Client: My target is a Bacillota protein with an AraC/XylS-type helix-turn-helix domain. Where does the minibinder sit?

Consultant: Against the target's first helix, a helix further along, and its C-terminal tail. Every structure and binding outcome here is computed, not measured.

Client: The target is: MDWMQGMSNAIDFMEAYLLEPIDVDAIARQAGSSTFHFMRMFNMLTGFTVGEYIRNRRLTLAGSELALSDAKVIDVALKYGYETHESFTKAFRQFHGITPSAARKLSAPPKSIGKL

The starting binder is: SFDELWKKLTFGVKINLSEEEKKIIDKFLKELKKAGEKFFNSDRSEKELEKFKKEAEELKDKHIGKVSEKGKKKVEKLMDRMTKLFRSLLQ

Here is the predicted structure of the unmutated complex.
């Protein structure tokens, strides 16, 4: 199916540019599709919007980095696209169920959403 | 291939569910995959889609009685997404 290959191309593009500002028009072009059609098919296929997928992937990787490295919470927040410690902590807690500080005490990531 | 499609369809279904619920839903998903594969590999007619919808509902009734409301919603959303996607694949 040509649209399945287009979807795979778009997913690969999202992962390659995960830390960049979200550009749904560029992502849809990787699928060979209009933005409207791509967004609809992505949601039908996965149950996520593109924004939800990217944010959840960023928070998963942030949790892993906090648990497995000595990186400062503020530096991880900035790396994963959060402007403030407070906004990162709120999103992180909502996603993982624990604070970034608590995640640093774990030997493994607290919550994981793998790539598609 | 249907396996690639299935991986994406089920990607987020078990997130934030208990281990007990995951086990119940895994049994359901194994059977639902077989039903979906039958449609996917058929002539993909409206008749075959209706067969899939009936089988999927029977599987839900068989397996999903003892999961939380959150788990039930995830299953129902998956089934709805599969029906919409399969309708877009009718030949």
């Amino acid at each position: 199916m040509d649209w399945m290959q287009g979807m795979s191309n778009a997913i690969d593009f999202m992962e390659a540019y995960l830390l960049e500002p979200i550009d749904v028009d560029a992502i849809a072009r990787q699928a060979g599709s209009s933005t409207f059609h791509f967004m609809r098919m992505f949601n039908m296929l996965t149950g996520f919007t593109v924004g939800e997928y990217i944010r959840n992937r960023r928070l998963t990787l942030a949790g892993s980095e906090l648990a497995l490295s000595d990186a400062k919470v503020i530096d991880v927040a900035l790396k994963y696209g959060y402007e403030t410690h407070e906004s990162f902590t709120k999103a992180f807690r909502q996603f993982h169920g624990i604070t970034p500080s608590a995640a640093r005490k774990l030997s493994a990531p607290p919550k994981s959403i793998g790539k598609l | 291939s249907f396996d690639e499609l299935w991986k994406k369809l089920t990607f987020g279904v078990k997130i934030n569910l208990s281990e007990e619920e995951k086990k119940i839903i895994d049994k359901f998903l194994k059977e639902l995959k077989k039903a979906g594969e039958k449609f996917f590999n058929s002539d993909r007619s409206e008749k075959e889609l209706e067969k899939f919808k009936k089988e999927a509902e029977e599987l839900k009734d068989k397996h999903i009685g003892k999961v939380s409301e959150k788990g039930k919603k995830k299953v129902e959303k998956l089934m709805d997404r599969m029906t919409k996607l399969f309708r877009s694949l009718l030949q």

What do the binder mutations L9->H, in helix 1, and L85->K, in helix 4, do?

Consultant: The model makes binding far less likely and finds no reliable pose. The leucines originally touch target L45 and W3, respectively, so polar replacements probably suit this greasy surface poorly.

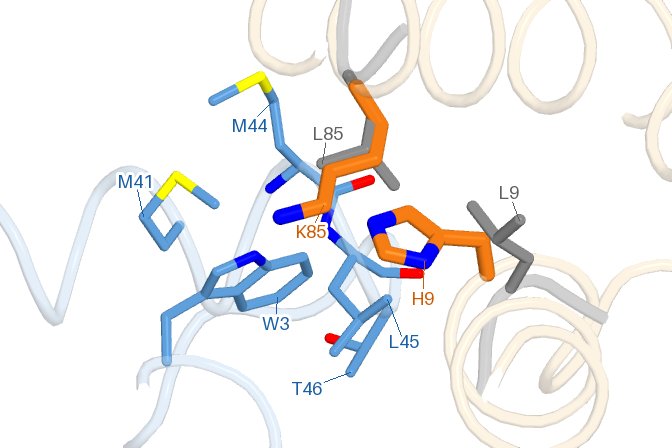
L9->H and L85->K overlaid on the earlier pose near target W3 and L45, with old side chains gray, new ones orange and target residues blue. In every panel, a dashed line is a polar contact in that particular model; the discussion ignores those that don't recur across predictions.

Client: What about E4->Y, I15->H, E21->D and K70->A?

Consultant: This is more likely to bind, by the model, and becomes the working design. In helix 1, E4 only grazes target M4, whereas Y4 rests on it and hydrogen-bonds to S8. Loop residue 15 moves from target I113 to F95, and binder L9 gains a backbone hydrogen bond with target L45. Positions 21 and 70 make no lasting contact, so Y4 and H15 are the likelier contributors.

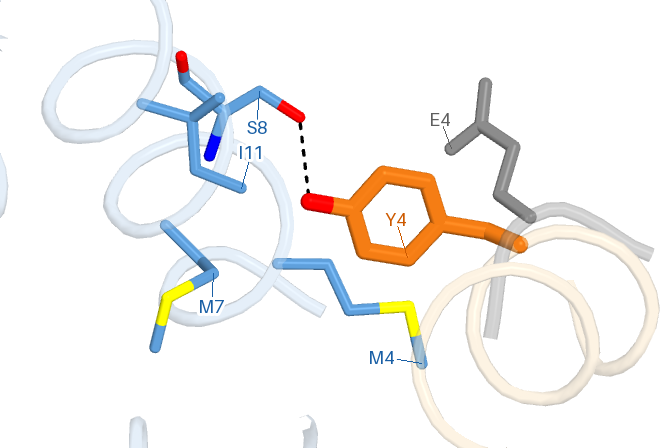
E4->Y beside target M4 and S8.

Client: And L5->Y with L9->M, both in helix 1?

Consultant: Predicted binding becomes less likely. Y5 keeps leucine's contacts with target W3 and M4 and adds a hydrogen bond to W3. M9 still touches target L45 but loses the backbone bond, which may matter more.

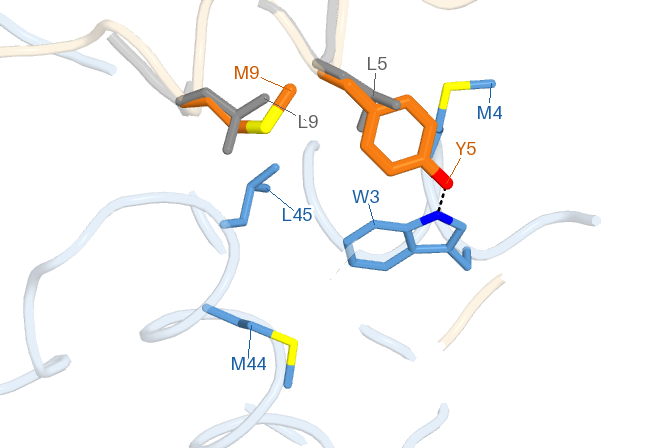
L5->Y and L9->M near target W3, M4 and L45.

Client: How about Y4->F, K8->R and F40->E?

Consultant: The model finds binding about equally likely, so the working design stays. F4 trades hydrogen bonds to target S8 for packing on M7 and S8, while R8 touches L45 and L116 as lysine does. In helix 2, E40 gives up target M1 and M4. These changes may be minor or may cancel.

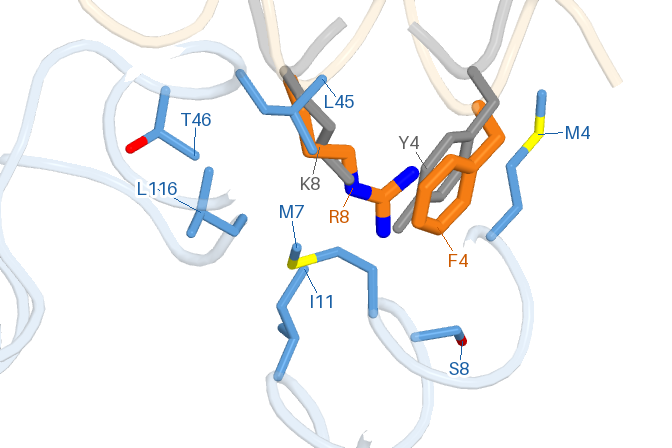
Y4->F and K8->R near target M7, S8, L45 and L116.

Client: What happens with L9->P, R81->T, L85->V and L89->F?

Consultant: Binding is far less likely by the model, with no trustworthy pose. Proline can disrupt helix 1, and threonine is probably too short to replace helix 4's R81, which hydrogen-bonds to the backbone of target M44 and L45. No single mutation can be blamed.

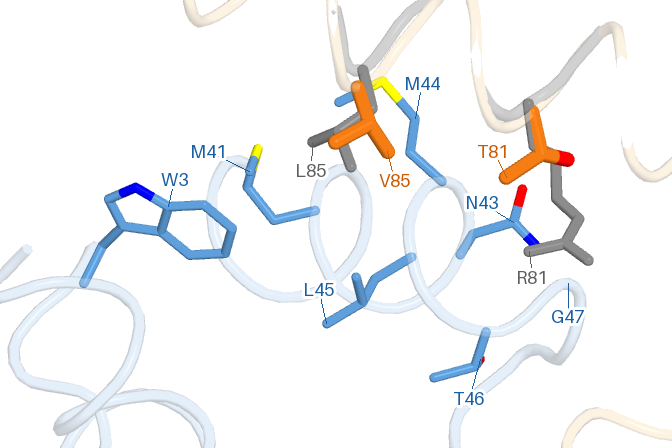
R81->T and L85->V overlaid on the earlier pose near target W3, M44 and L45.

Client: And S1->Y, F11->Y and L85->F?

Consultant: The model rates this less likely to bind. The N-terminal residue still only brushes target M4. In helix 1, Y11 keeps phenylalanine's place against target F48, Y53 and the tail, adding a hydrogen bond to G114's backbone. F85 packs more fully on target W3, M41, M44 and L45. However, the Y4 bond to S8's side chain and the L9 backbone bond disappear, perhaps because added bulk shifts the binder.

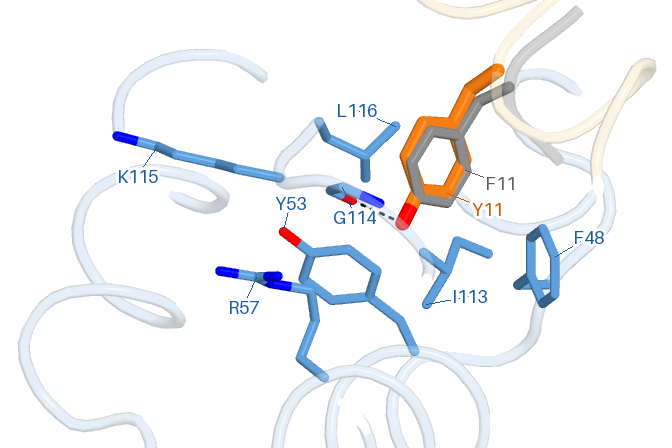
F11->Y among target F48, Y53 and G114.

Client: What of R44->V, in a loop, with L85->M?

Consultant: It is less likely to bind, according to the model. V44 loses a faint contact with target M1. M85 packs more fully against target W3, M41, M44 and L45, but binder Y4, L9 and R81 each lose hydrogen bonding, possibly outweighing that.

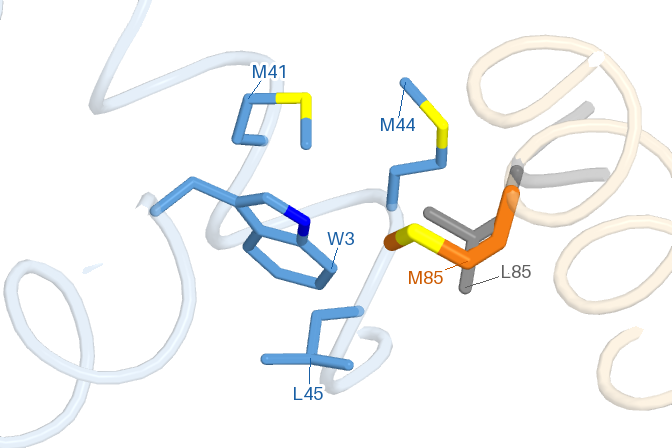
L85->M beside target W3, M41, M44 and L45.

Client: How does F11->A with R44->H fare?

Consultant: The predicted chance of binding falls. Alanine gives up the ring's contacts with target F48 and Y53 and merely skims I113 and L116, while H44 loses arginine's light touch on M1. Lost packing is a plausible cause, but the mutations aren't separated.

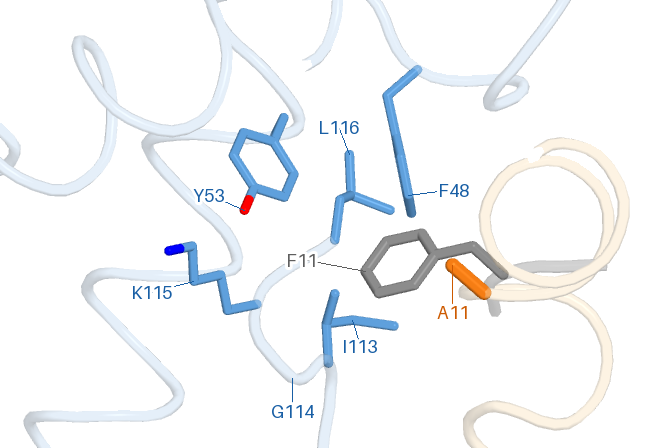
F11->A facing target F48, Y53, I113 and L116.

Client: And K8->R, L9->Y and R81->E?

Consultant: The model judges binding much less likely and offers no dependable pose. R8 appears in an earlier neutral design, so suspicion falls on the others. Tyrosine may crowd target L45, and glutamate cannot donate arginine's hydrogen bonds to the target backbone.

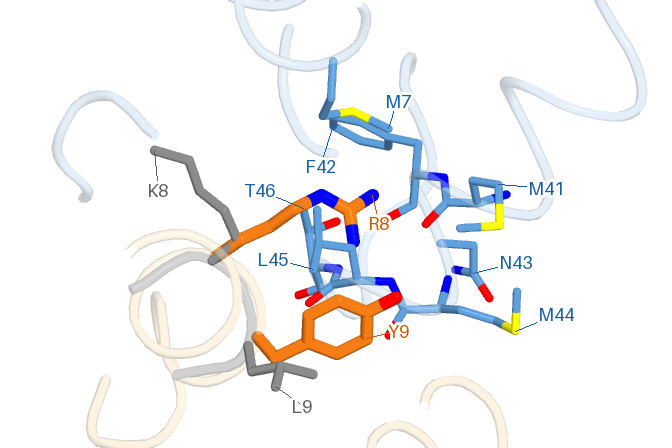
K8->R and L9->Y overlaid on the earlier pose near target M44 and L45.

Client: What about L5->H and F11->M?

Consultant: Binding becomes far less likely in the model, and no convincing pose emerges. L5 normally lies against target W3 and M4, where polar histidine may fit badly. Methionine also removes the ring facing target F48 and Y53.

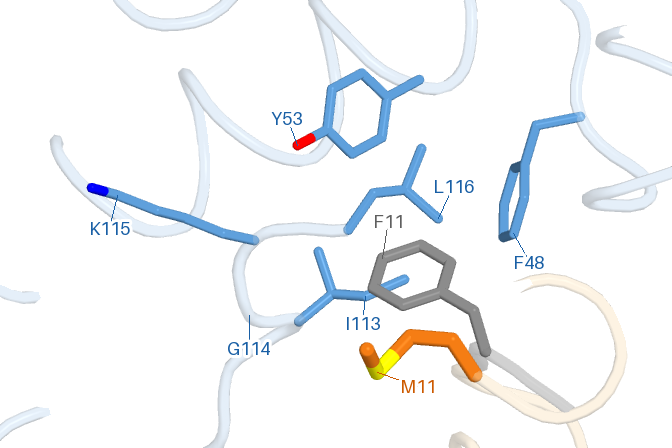
F11->M overlaid on the earlier pose near target F48 and Y53.

Client: And F11->W, R44->W and K84->R?

Consultant: This is less likely to bind, by the model. W11 keeps phenylalanine's contacts and hydrogen-bonds to target G114's backbone, W44 settles onto M1, and R84 in helix 4 touches M44 as lysine does. Yet binder Y4 and L9 lose their hydrogen bonds, so the bulk may disturb helix 1.

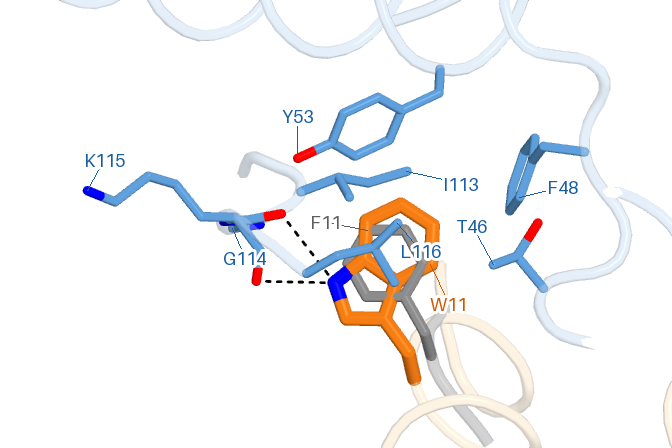
F11->W among target F48, Y53 and G114.

Client: What do K8->L and F11->A do?

Consultant: The model finds this more likely to bind, making it the working design. L8 touches target L45 and L116 like lysine, but without a charge. A11 retains only L116, which binder K7 now reaches too, while Y4 swaps its hydrogen bonds for packing on S8. Since A11 fares worse alongside K8 and H44, its value may depend on a hydrophobic neighbor at 8.

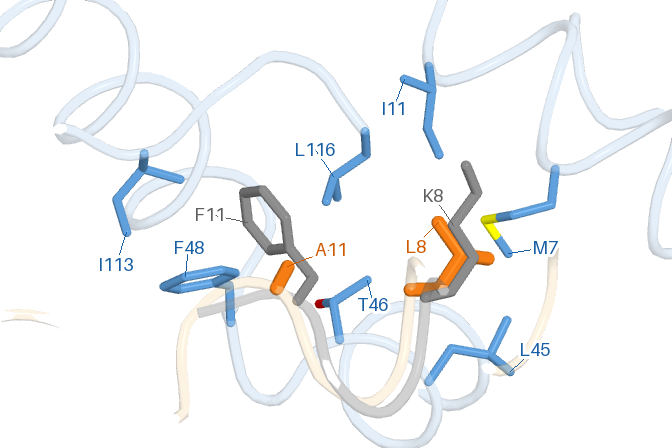
K8->L and F11->A near target L45, F48 and L116.

Client: How about H15->E and E76->D?

Consultant: Binding is less likely, by the model. H15 lies against target F95 and I113 and hydrogen-bonds to F95's backbone, whereas glutamate hardly reaches either. Position 76, in helix 4, stays clear of the target, so losing histidine is the likelier cause.

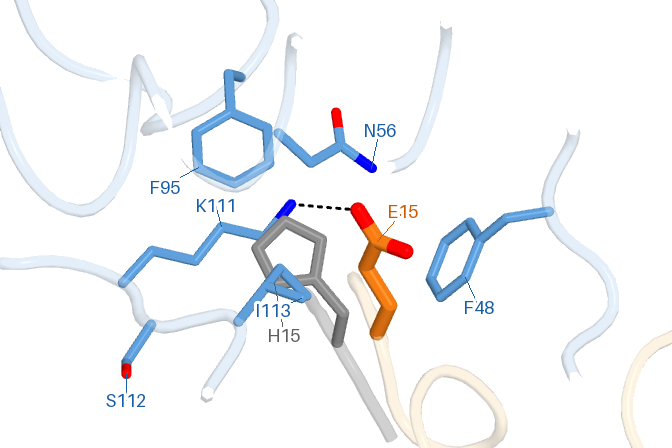
H15->E near target F95 and I113.

Client: And L8->M, E46->Q and S88->M?

Consultant: Predicted binding is more likely, and this becomes the working design. M8 keeps target L45 and exchanges L116 for M7, while binder Y4 reaches L116 and K7 hydrogen-bonds to K115's backbone. In helix 4, S88 makes no steady contact, but M88 covers target W3, M41 and M44, plausibly burying more hydrophobic surface. Position 46, in helix 3, remains off the interface.

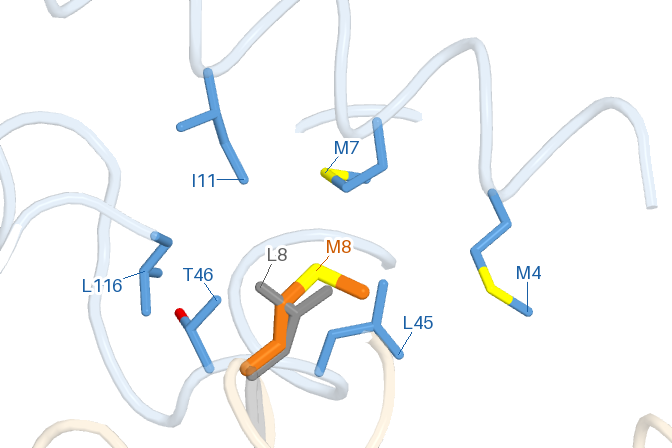
L8->M near target M7, L45 and L116.

Client: What about A11->F, N16->T and L85->I?

Consultant: By the model, it is less likely to bind. F11 regains target F48 and Y53, but the Y4 contact with L116 and the K7 bond to K115 go, suggesting competition for the tail. I85 loses target W3, and loop residue T16 loses faint contacts with Q94 and F95.

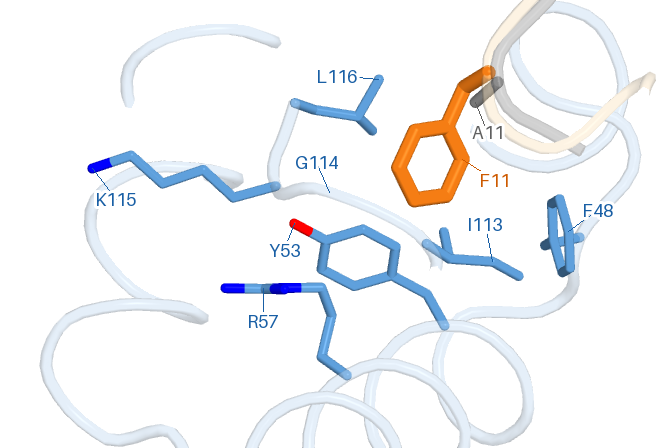
A11->F among target F48, Y53, K115 and L116.

Client: And Y4->F with L9->Y?

Consultant: The model makes binding far less likely. F4 keeps target M4 and S8 and swaps L116 for M7. Y9 still touches target L45 but loses the backbone hydrogen bond. F4 appears in an earlier neutral design, so Y9 is the stronger suspect.

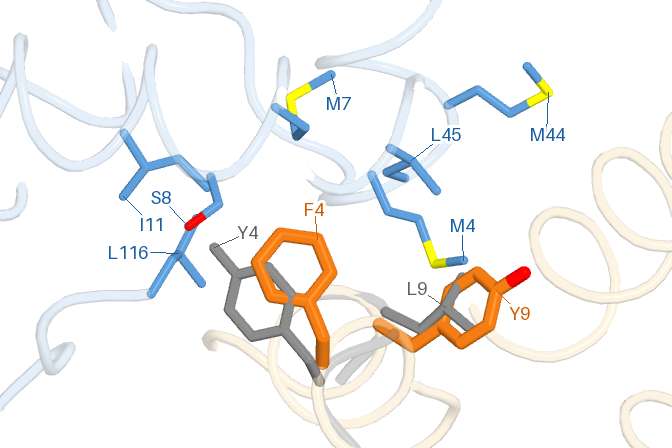
Y4->F and L9->Y near target M4, S8 and L45.

Client: What do M8->L and L89->T do?

Consultant: They leave the design less likely to bind, by the model. L8 touches target L116 instead of M7 and L45. In helix 4, the smaller, polar T89 keeps target M1 but loses W3. Either loss of hydrophobic packing could contribute.

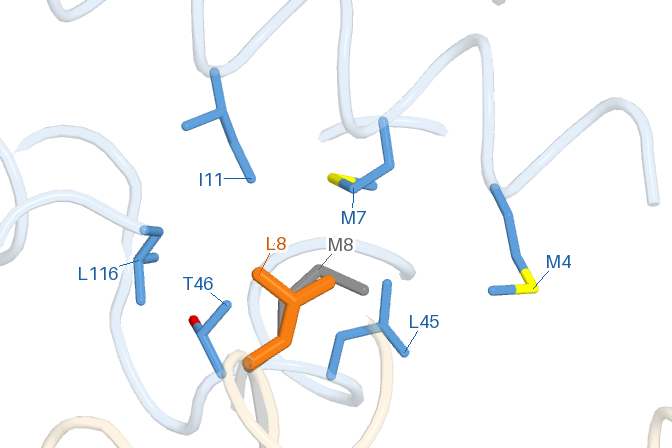
M8->L near target M7, L45 and L116.

Client: Which design is best overall?

Consultant: The working design, carrying E4->Y, K8->M, F11->A, I15->H, E21->D, E46->Q, K70->A and S88->M. The model finds it far more likely to bind than the start, with a confident interface.

Its sequence is: SFDYLWKMLTAGVKHNLSEEDKKIIDKFLKELKKAGEKFFNSDRSQKELEKFKKEAEELKDKHIGKVSEAGKKKVEKLMDRMTKLFRMLLQ

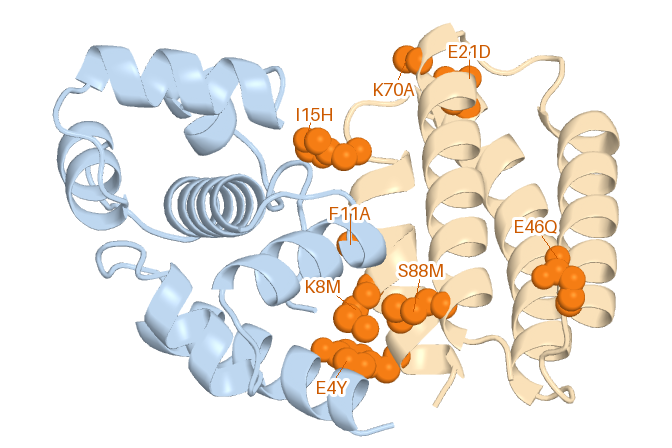
The final complex, with the target pale blue, the binder pale orange and side chains differing from the start as orange spheres.

Client: So what does this target want?

Consultant: The predictions favor hydrophobic cover over target W3, M7, M41, M44 and L45, supplied by binder M8, L9, L85, M88 and L89. They also favor hydrogen bonds to the target backbone, from L9 to L45, R81 to M44 and L45, H15 to F95, and K7 to K115. An aromatic residue suits binder position 4, and alanine suits 11 when 8 is hydrophobic.

Although the mutations come in groups, the predictions argue against replacing the binder's leucines at 5, 9, 85 and 89, removing R81, or putting glutamate at 15. Extra bulk at 11 or 85 also looks unhelpful, even when it adds contacts.